Mutating an antibody Fv against a Brassica protein

The target is a serine aminopeptidase S33 domain-containing protein from Brassica.

Target sequence: MDSSPKGNSACAQQQQKMEIQNSHNEKLVGLLHETGSREVVVLCHGFKSDKNNTILKNVAAAIEKEGISSFRFDFSGNGESEGGFNYGNYKYEADDLHSVIQHFSNTNRVVTTIIGHSRGGNVVLLYASKYCNDGNVRNIISISGRYDLKKGIRLGDG

Starting heavy chain (HC) and light chain (LC), each numbered sequentially: VH: QVQLVQSGAEVKKPGASVKVSCKASGYTSTDLSSNWVRQAPGQGLEWMGDIITDEDSTQYDKKFQGRVTMTRDTSISTAYMELSRLRSDDTAVYYCARIYDDLENLGLELVWGQGTTVTVSS VL: DIQMTQSPSFLSASVGDRVTITCRASQGIRSKLAWYQQKPEKAPKRLIYAASNLESGVPSRFSGSGSGTEFTLTISSLQPEDFATYYCQQYGGDTYTFGQGTKLEIK

The two are predicted to dock like this:
């Protein structure tokens, strides 16, 4: 007898493709999973990856089931985003993340949690070190490249 | 700095397999990926594929799909490339090229091995 | 797969000359292109990444430009040590591919 699934919540939310300008006047492309919450969780991809990484998609789905909006985006020079710098400029990537967080703050939202997968985990840590005065980010989570998402991820243990 | 040392030259008959190793030493940076590139005598560079360290995921050029396997053993900092069903036109120098995350300089470092000559002859 | 077409295949030039090498992708790769230099019996050395960014330690006489499908490598004043074969490489798709190379000979 396998464990019985919980009833599936109806999901009326849809993905919205968004474009956010970074501090270098380059377009960052991301996907907002809107649930109606004011809170937004931002997800950062790793090396040779983008916003469509399976681990990030699964994390976004888990967050959405909890009724919380999520945003995952392509760092400059990756995926659909503009920029010529790829691979190994953590300062640009931390600045990209800062621009994303400021965008949501300027549109009456709040980012309290940032999650980085693999190399993206180092980006969120550098962001926290560089921009520790953003005030609203309370949870910084790093997911290894081998994390098994079948078990899900807990948010906001604080 | 990271240094990469590849296994020695190999002579193989058609139909055999070869496994080339690429061992890293002397580094503090995080290993992100291992790429394999070959060069037949008098010819250009040919990308064969890569393996991403954190996920052990691989991508192979279509030309080698089904004949190449890329693996690694993190306990000895070594990447491997195995090519099966060898043909005479697989005669080449095989290079590993590994990408490291240099957290001290906040950047990536691309390092090449010295190359391994594989000769396939009847 | 994305094919890279490089021209010319051979180039003969004198010290001090300005040389250009071109590379064309079969489909758009934005700026995800690298340039490599390879000397005989040696592993390749990356000169430029992201179409225009010089690697550390590469002389400023090397420059790269282009985006989309068309890219150039320029050596503004050729030096004797620049005798080598040059390759472009795309990394915009799922797999990476090299151009066929340009052998640069010094007169």
């Amino acid at each position: 007898m396998d464990s019985s699934p919980k009833g599936n919540s109806a999901c009326a939310q849809q993905q919205q493709k968004m474009e956010i300008q970074n501090s270098h006047n380059e377009k960052l492309v991301g996907l907002l999973h809107e649930t109606g919450s004011r809170e937004v969780v931002v997800l950062c991809h790793g090396f040779k990856s983008d916003k469509n990484n399976t681990i990030l998609k699964n994390v976004a789905a888990a967050i959405e089931k909890e009724g919380i909006s999520s945003f995952r985006f392509d760092f400059s020079g990756n995926g659909e985003s503009e920029g010529g710098f790829n691979y190994g400029n953590y300062k640009y990537e931390a600045d990209d993340l800062h621009s994303v967080i400021q965008h949501f703050s300027n549109t009456n939202r709040v980012v309290t949690t940032i999650i980085g997968h693999s190399r993206g985990g180092n980006v969120v840590l550098l962001y926290a070190s560089k921009y520790c005065n953003d005030g609203n980010v309370r949870n910084i989570i790093s997911i290894s490249g081998r994390y098994d998402l079948k078990k899900g991820i807990r948010l906001g243990d604080g | 700095q990271v240094q990469l040392v590849q296994s020695g030259a190999e002579v193989k008959k058609p139909g055999a397999s070869v496994k080339v190793s690429c061992k890293a030493s002397g580094y503090t940076s995080t290993d992100l990926s291992s790429n394999w590139v070959r060069q037949a005598p008098g010819q250009g560079l040919e990308w064969m594929g890569d393996i991403i360290t954190d996920e052990d995921s691989t991508q192979y050029d279509k030309k080698f799909q089904g004949r190449v396997t890329m693996t690694r053993d993190t306990s000895i900092s070594t990447a491997y490339m195995e090519l099966s069903r060898l043909r005479s036109d697989d005669t080449a120098v095989y290079y590993c090229a590994r990408i490291y995350d240099d957290l001290e300089n906040l950047g990536l470092e691309l390092v090449w091995g010295q190359g391994t000559t594989v000769t396939v002859s009847s | 797969d994305i094919q890279m077409t490089q021209s010319p295949s051979f180039l003969s030039a004198s010290v001090g000359d300005r040389v250009t090498i071109t590379c064309r992708a079969s489909q758009g790769i934005r700026s995800k292109l690298a340039w490599y230099q390879q000397k005989p019996e040696k592993a390749p050395k990356r000169l430029i990444y992201a179409a225009s960014n010089l690697e550390s330690g590469v002389p400023s006489r090397f420059s790269g430009s282009g985006s989309g499908t068309e890219f150039t490598l320029t050596i503004s004043s050729l030096q004797p040590e620049d005798f080598a074969t040059y390759y472009c490489q795309q990394y915009g798709g799922d797999t990476y591919t090299f151009g066929q190379g340009t052998k640069l000979e010094i007169k």

All structures here are modeled, so every effect on binding is a prediction rather than a measurement.

The first trial makes LC Y96P in CDR-L3. The starting design has no reliable placement on the target, so the tyrosine's contacts are unknown. The mutation is predicted to be neutral and is not kept. Proline only grazes target Leu155, apparently too little to anchor the antibody.

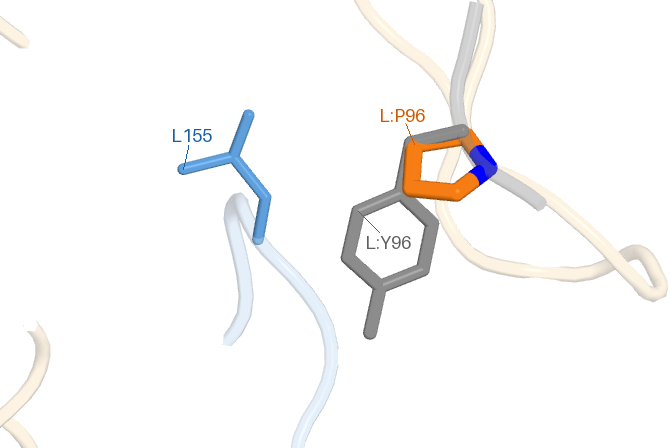
LC Y96P near target Leu155, with the old binder laid onto the new pose, the old side chain gray, the new one orange and target residues blue. In every panel, a dashed line is a polar contact in that particular model; the text follows the consensus of the predictions, so the two can differ.

Next comes HC S33F in CDR-H1, where the serine likewise has no assignable partners. This variant is a poorer predicted binder, and the starting design remains the current lead. The placement is still uncertain, so contacts cannot explain the loss.

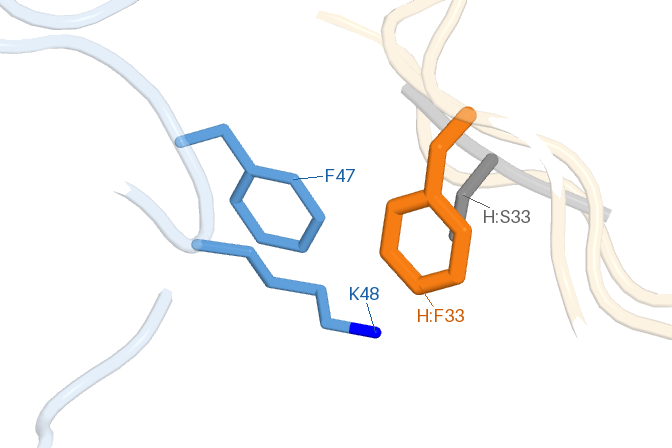
HC S33F with target Phe47 and Lys48.

HC E55D shortens an acidic CDR-H2 residue whose contacts are also undefined. It is expected to enhance affinity and is carried forward. The aspartate finds no consistent partner on the target, so any benefit may be indirect, perhaps through the shape of the loop.

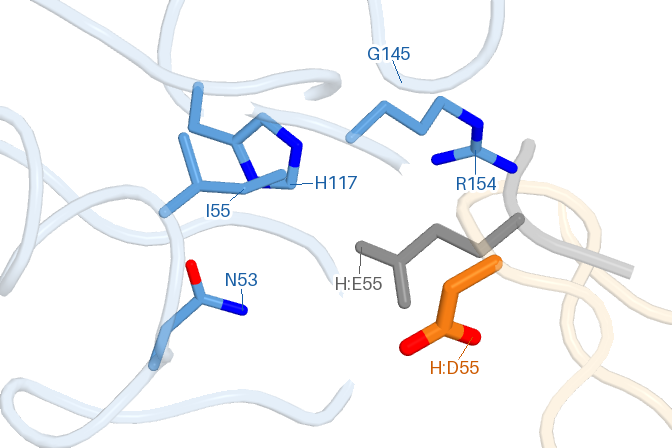
HC E55D with target Asn53, Ile55, His117, Gly145 and Arg154.

LC Y91E replaces a CDR-L3 tyrosine that rests against target Tyr87. The result is a better predicted binder and becomes the current lead. Glutamate lies against target Phe85 and Tyr87 and hydrogen bonds to the latter, while HC Leu32 gains contact with target Arg119. A slimmer, flexible side chain may fit beside these aromatic rings more easily than another ring does.

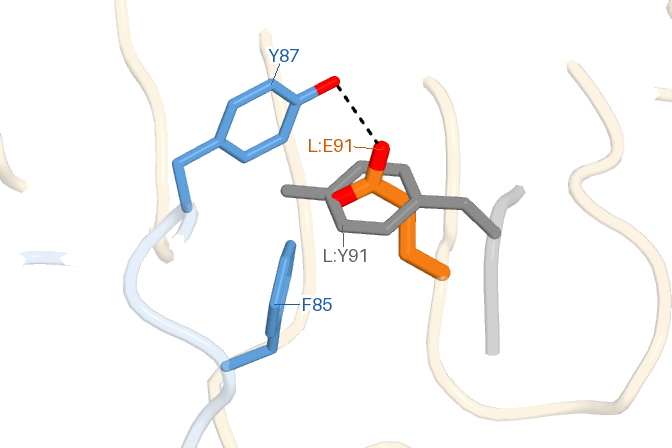
LC Y91E with target Phe85 and Tyr87.

In CDR-H2, HC I52V trims an isoleucine that leans on target Lys48. This is predicted to be deleterious, so isoleucine stays. Valine loses the lysine contact and merely brushes target Phe47, suggesting that it is too short to fill the space.

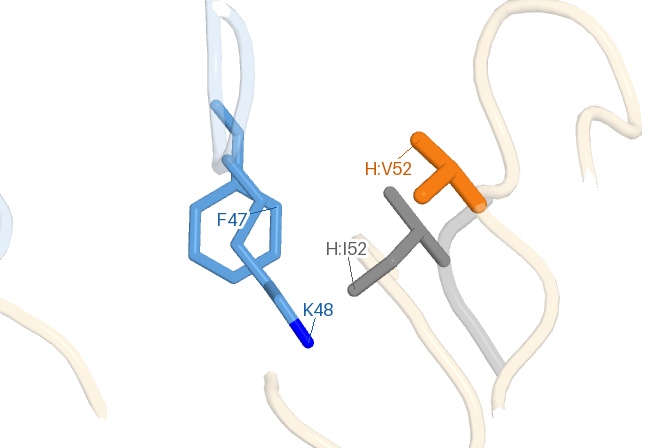
HC I52V with target Phe47 and Lys48.

HC D31E lengthens a CDR-H1 aspartate that has no stable contact with the target. Predicted affinity is essentially unchanged, and the current lead stands. Glutamate finds no lasting partner either, which probably explains the indifference.

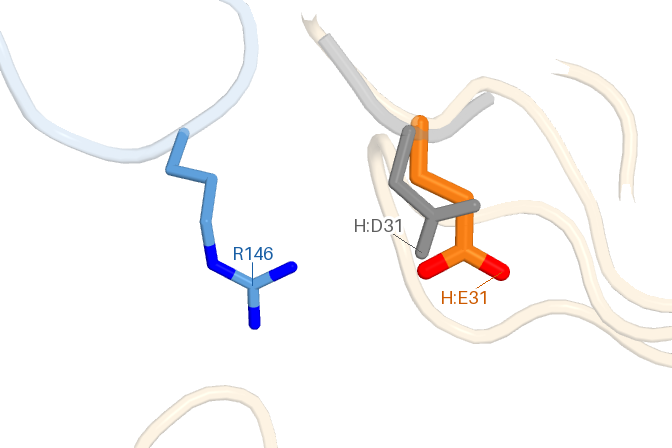
HC D31E with target Arg146.

HC I52F puts an aromatic ring in place of the isoleucine touching target Lys48. The variant is a far poorer predicted binder and is discarded. Phenylalanine contacts both target Phe47 and Lys48, so the contacts alone do not explain the drop. Together with the valine result, this suggests a site that suits isoleucine's size and branched shape.

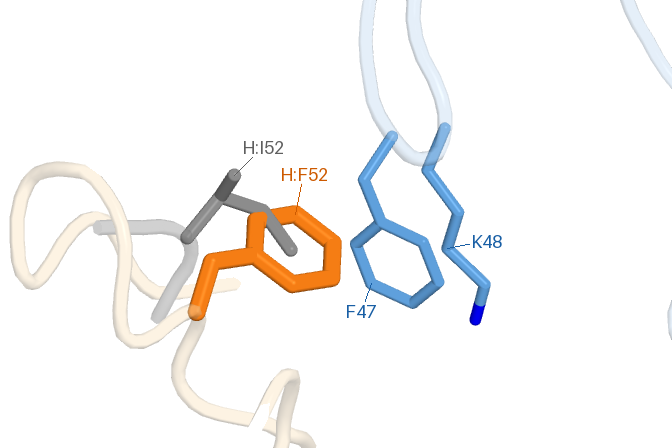
HC I52F with target Phe47 and Lys48.

LC E91M exchanges the glutamate that touches target Phe85 and Tyr87 and hydrogen bonds to Tyr87. The change is predicted to be neutral, and glutamate is retained. Methionine meets both rings without the hydrogen bond, implying that a flexible fit matters more here than charge.

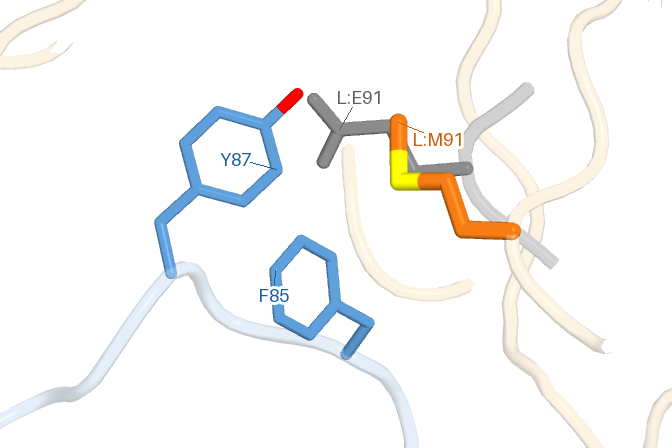
LC E91M with target Phe85 and Tyr87.

In CDR-H3, HC L108A cuts back a leucine that contacts target Phe47, Tyr87 and Gly88. The mutation is predicted to be beneficial and joins the current lead. Alanine keeps only the Tyr87 contact, and HC Ile99 now reaches that same ring, although HC Asp101 loses its salt bridge to target Arg119. Less bulk may let the loop settle more comfortably around target Tyr87.

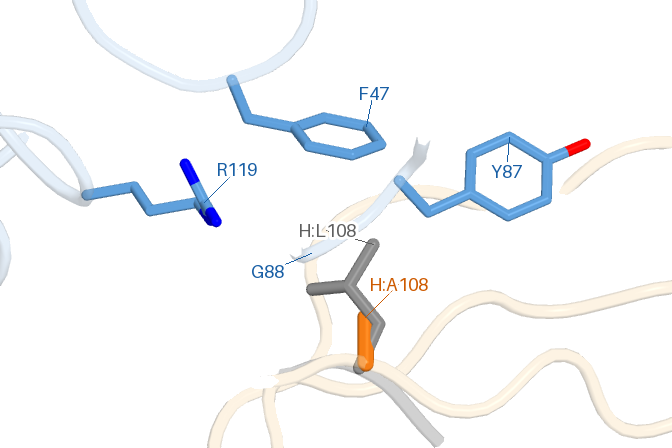
HC L108A with target Phe47, Tyr87, Gly88 and Arg119.

HC L106G removes another CDR-H3 side chain. This leucine nestles against target Tyr90, Lys91 and Leu126, and its backbone hydrogen bonds to that of Tyr90. The mutation is expected to reduce affinity and is dropped. Glycine only skims target Gly88, Tyr90 and Lys91, and HC Leu103 loses contact with target Asn122. Gains elsewhere, including the restored HC Asp101 salt bridge, apparently cannot offset the missing hydrophobic packing and backbone bond.

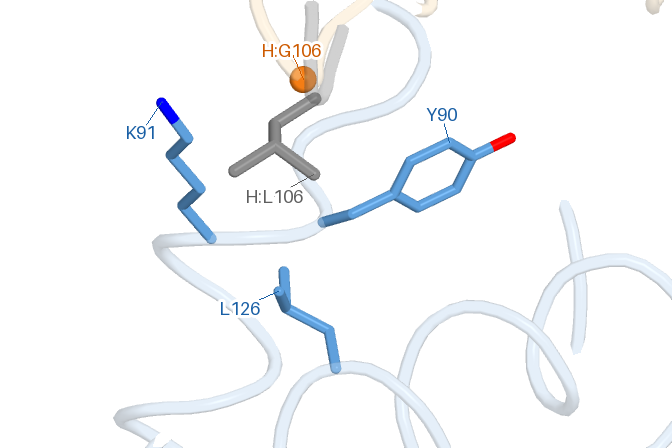
HC L106G with target Tyr90, Lys91 and Leu126.

LC R30S replaces a CDR-L1 arginine that hydrogen bonds to the backbone of target Ser81. Predicted binding stays about the same, so arginine remains. Serine makes only glancing contact with target Gly83, while LC Arg46 gains a hydrogen bond to target Asn86. The lost bond may be worth little, or the new one may compensate.

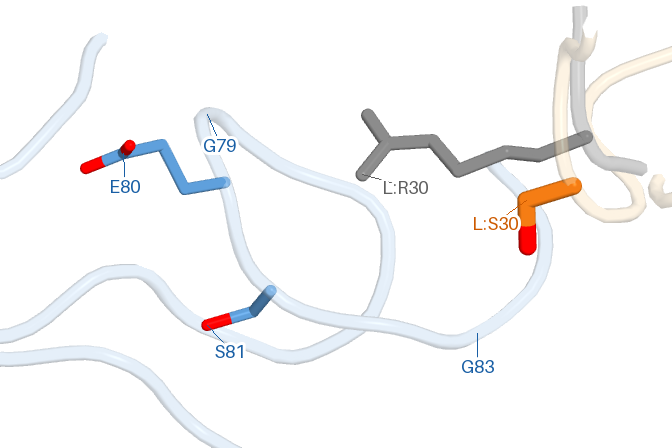
LC R30S with target Gly79, Glu80, Ser81 and Gly83.

HC L106Q substitutes a polar residue for the leucine lying against target Tyr90, Lys91 and Leu126. It gives a poorer predicted binder and is not adopted. Glutamine still reaches Lys91 and Leu126 but loses both the packing and the backbone bond with Tyr90, and HC Leu103 again parts from target Asn122. Leucine's nonpolar bulk probably holds this stretch of the loop in place.

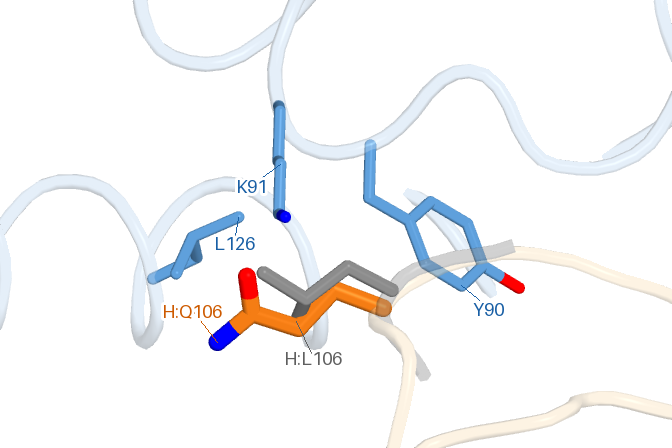
HC L106Q with target Tyr90, Lys91 and Leu126.

LC E91M is tried again, now in a design carrying HC L108A, where the glutamate touches target Phe85 and hydrogen bonds to target Tyr87. The predicted effect is neutral, leaving the current lead unchanged. Methionine keeps the Phe85 contact, and new contacts appear elsewhere, including a backbone hydrogen bond between LC Ala50 and target Phe85. The acidic group again seems dispensable.

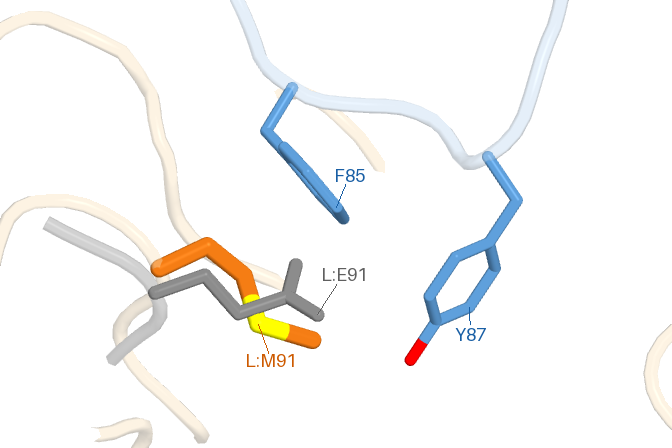
LC E91M with target Phe85 and Tyr87.

In CDR-L2, LC A50V enlarges an alanine that scarcely reaches target Phe85. This is expected to enhance affinity, and the variant becomes the current lead. Valine sits against target Gly84 and Phe85, plausibly filling a gap with its extra methyl groups. Wider changes may contribute too: HC Ile52 meets target Phe47, HC Asp101 regains its salt bridge, and LC Arg30 hydrogen bonds to the backbone of target Gly83. Packing is lost between LC Arg46 and target Tyr87, and between LC Tyr49 and target Asn86.

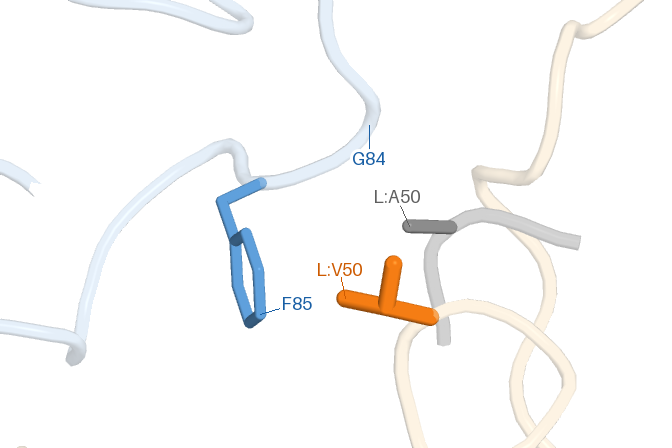
LC A50V with target Gly84 and Phe85.

HC D101G removes the CDR-H3 aspartate that rests on target Tyr90, hydrogen bonds to target Tyr90 and Asn122, and forms the salt bridge with target Arg119. The mutation is predicted to be strongly deleterious and is rejected. Glycine hardly contacts Tyr90, and the antibody shifts on the target. Some new packing appears, but HC Leu106 loses its hold on target Tyr90 and LC Arg30 its bond to target Gly83. The aspartate's polar network likely helps position the whole binder.

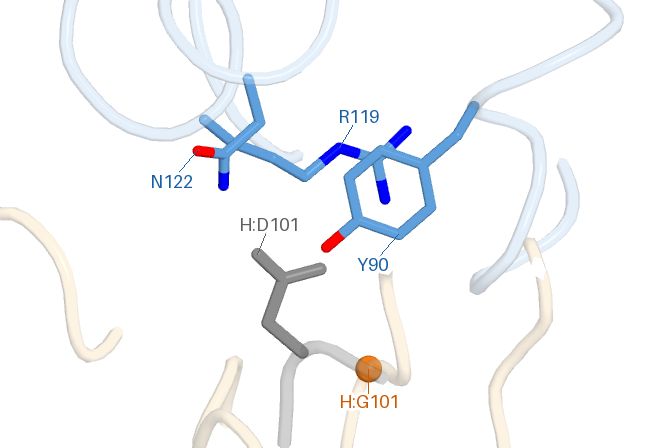
HC D101G with target Tyr90, Arg119 and Asn122.

The best design overall carries HC E55D+L108A and LC Y91E+A50V. It is a far better predicted binder than the start, with a confidently modeled interface.

Final sequences: VH: QVQLVQSGAEVKKPGASVKVSCKASGYTSTDLSSNWVRQAPGQGLEWMGDIITDDDSTQYDKKFQGRVTMTRDTSISTAYMELSRLRSDDTAVYYCARIYDDLENLGAELVWGQGTTVTVSS VL: DIQMTQSPSFLSASVGDRVTITCRASQGIRSKLAWYQQKPEKAPKRLIYVASNLESGVPSRFSGSGSGTEFTLTISSLQPEDFATYYCQQEGGDTYTFGQGTKLEIK

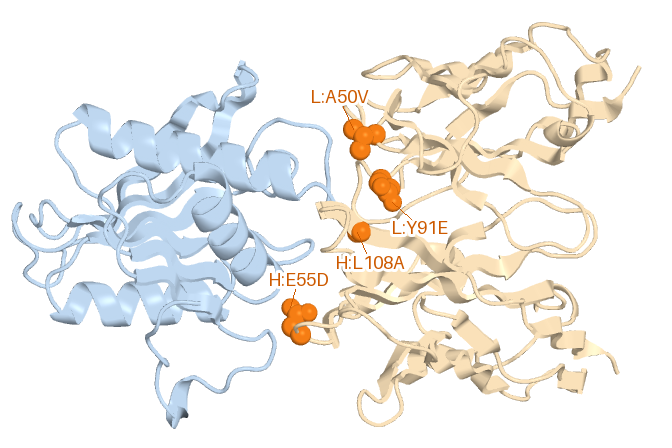
The whole final complex, with the target pale blue, the binder pale orange and side chains that differ from the start as orange spheres.

Against this target, the predictions favor a CDR-H3 anchored around target Tyr90. Aspartate at HC 101 supplies polar bonds to target Tyr90, Arg119 and Asn122, while leucine at HC 106 supplies nonpolar packing against target Tyr90, Lys91 and Leu126. Nearby, a small alanine at HC 108 is preferred to leucine beside target Tyr87.

Along target Gly84 to Tyr87, the models favor a compact hydrophobic valine at LC 50 and a flexible side chain at LC 91, where glutamate and methionine serve about equally. Target Phe47 is met by HC Ile52 and other mostly nonpolar residues, and target Lys48 pairs with HC Asp50, a salt bridge that no trial tests. Aspartate is preferred to glutamate at HC 55 despite lacking a steady contact.

The changes to avoid, by these predictions, are glycine at HC 101, glycine or glutamine at HC 106, valine or phenylalanine at HC 52, and a return to tyrosine at LC 91. Phenylalanine at HC 33 is also disfavored, though it is tried only in the starting design.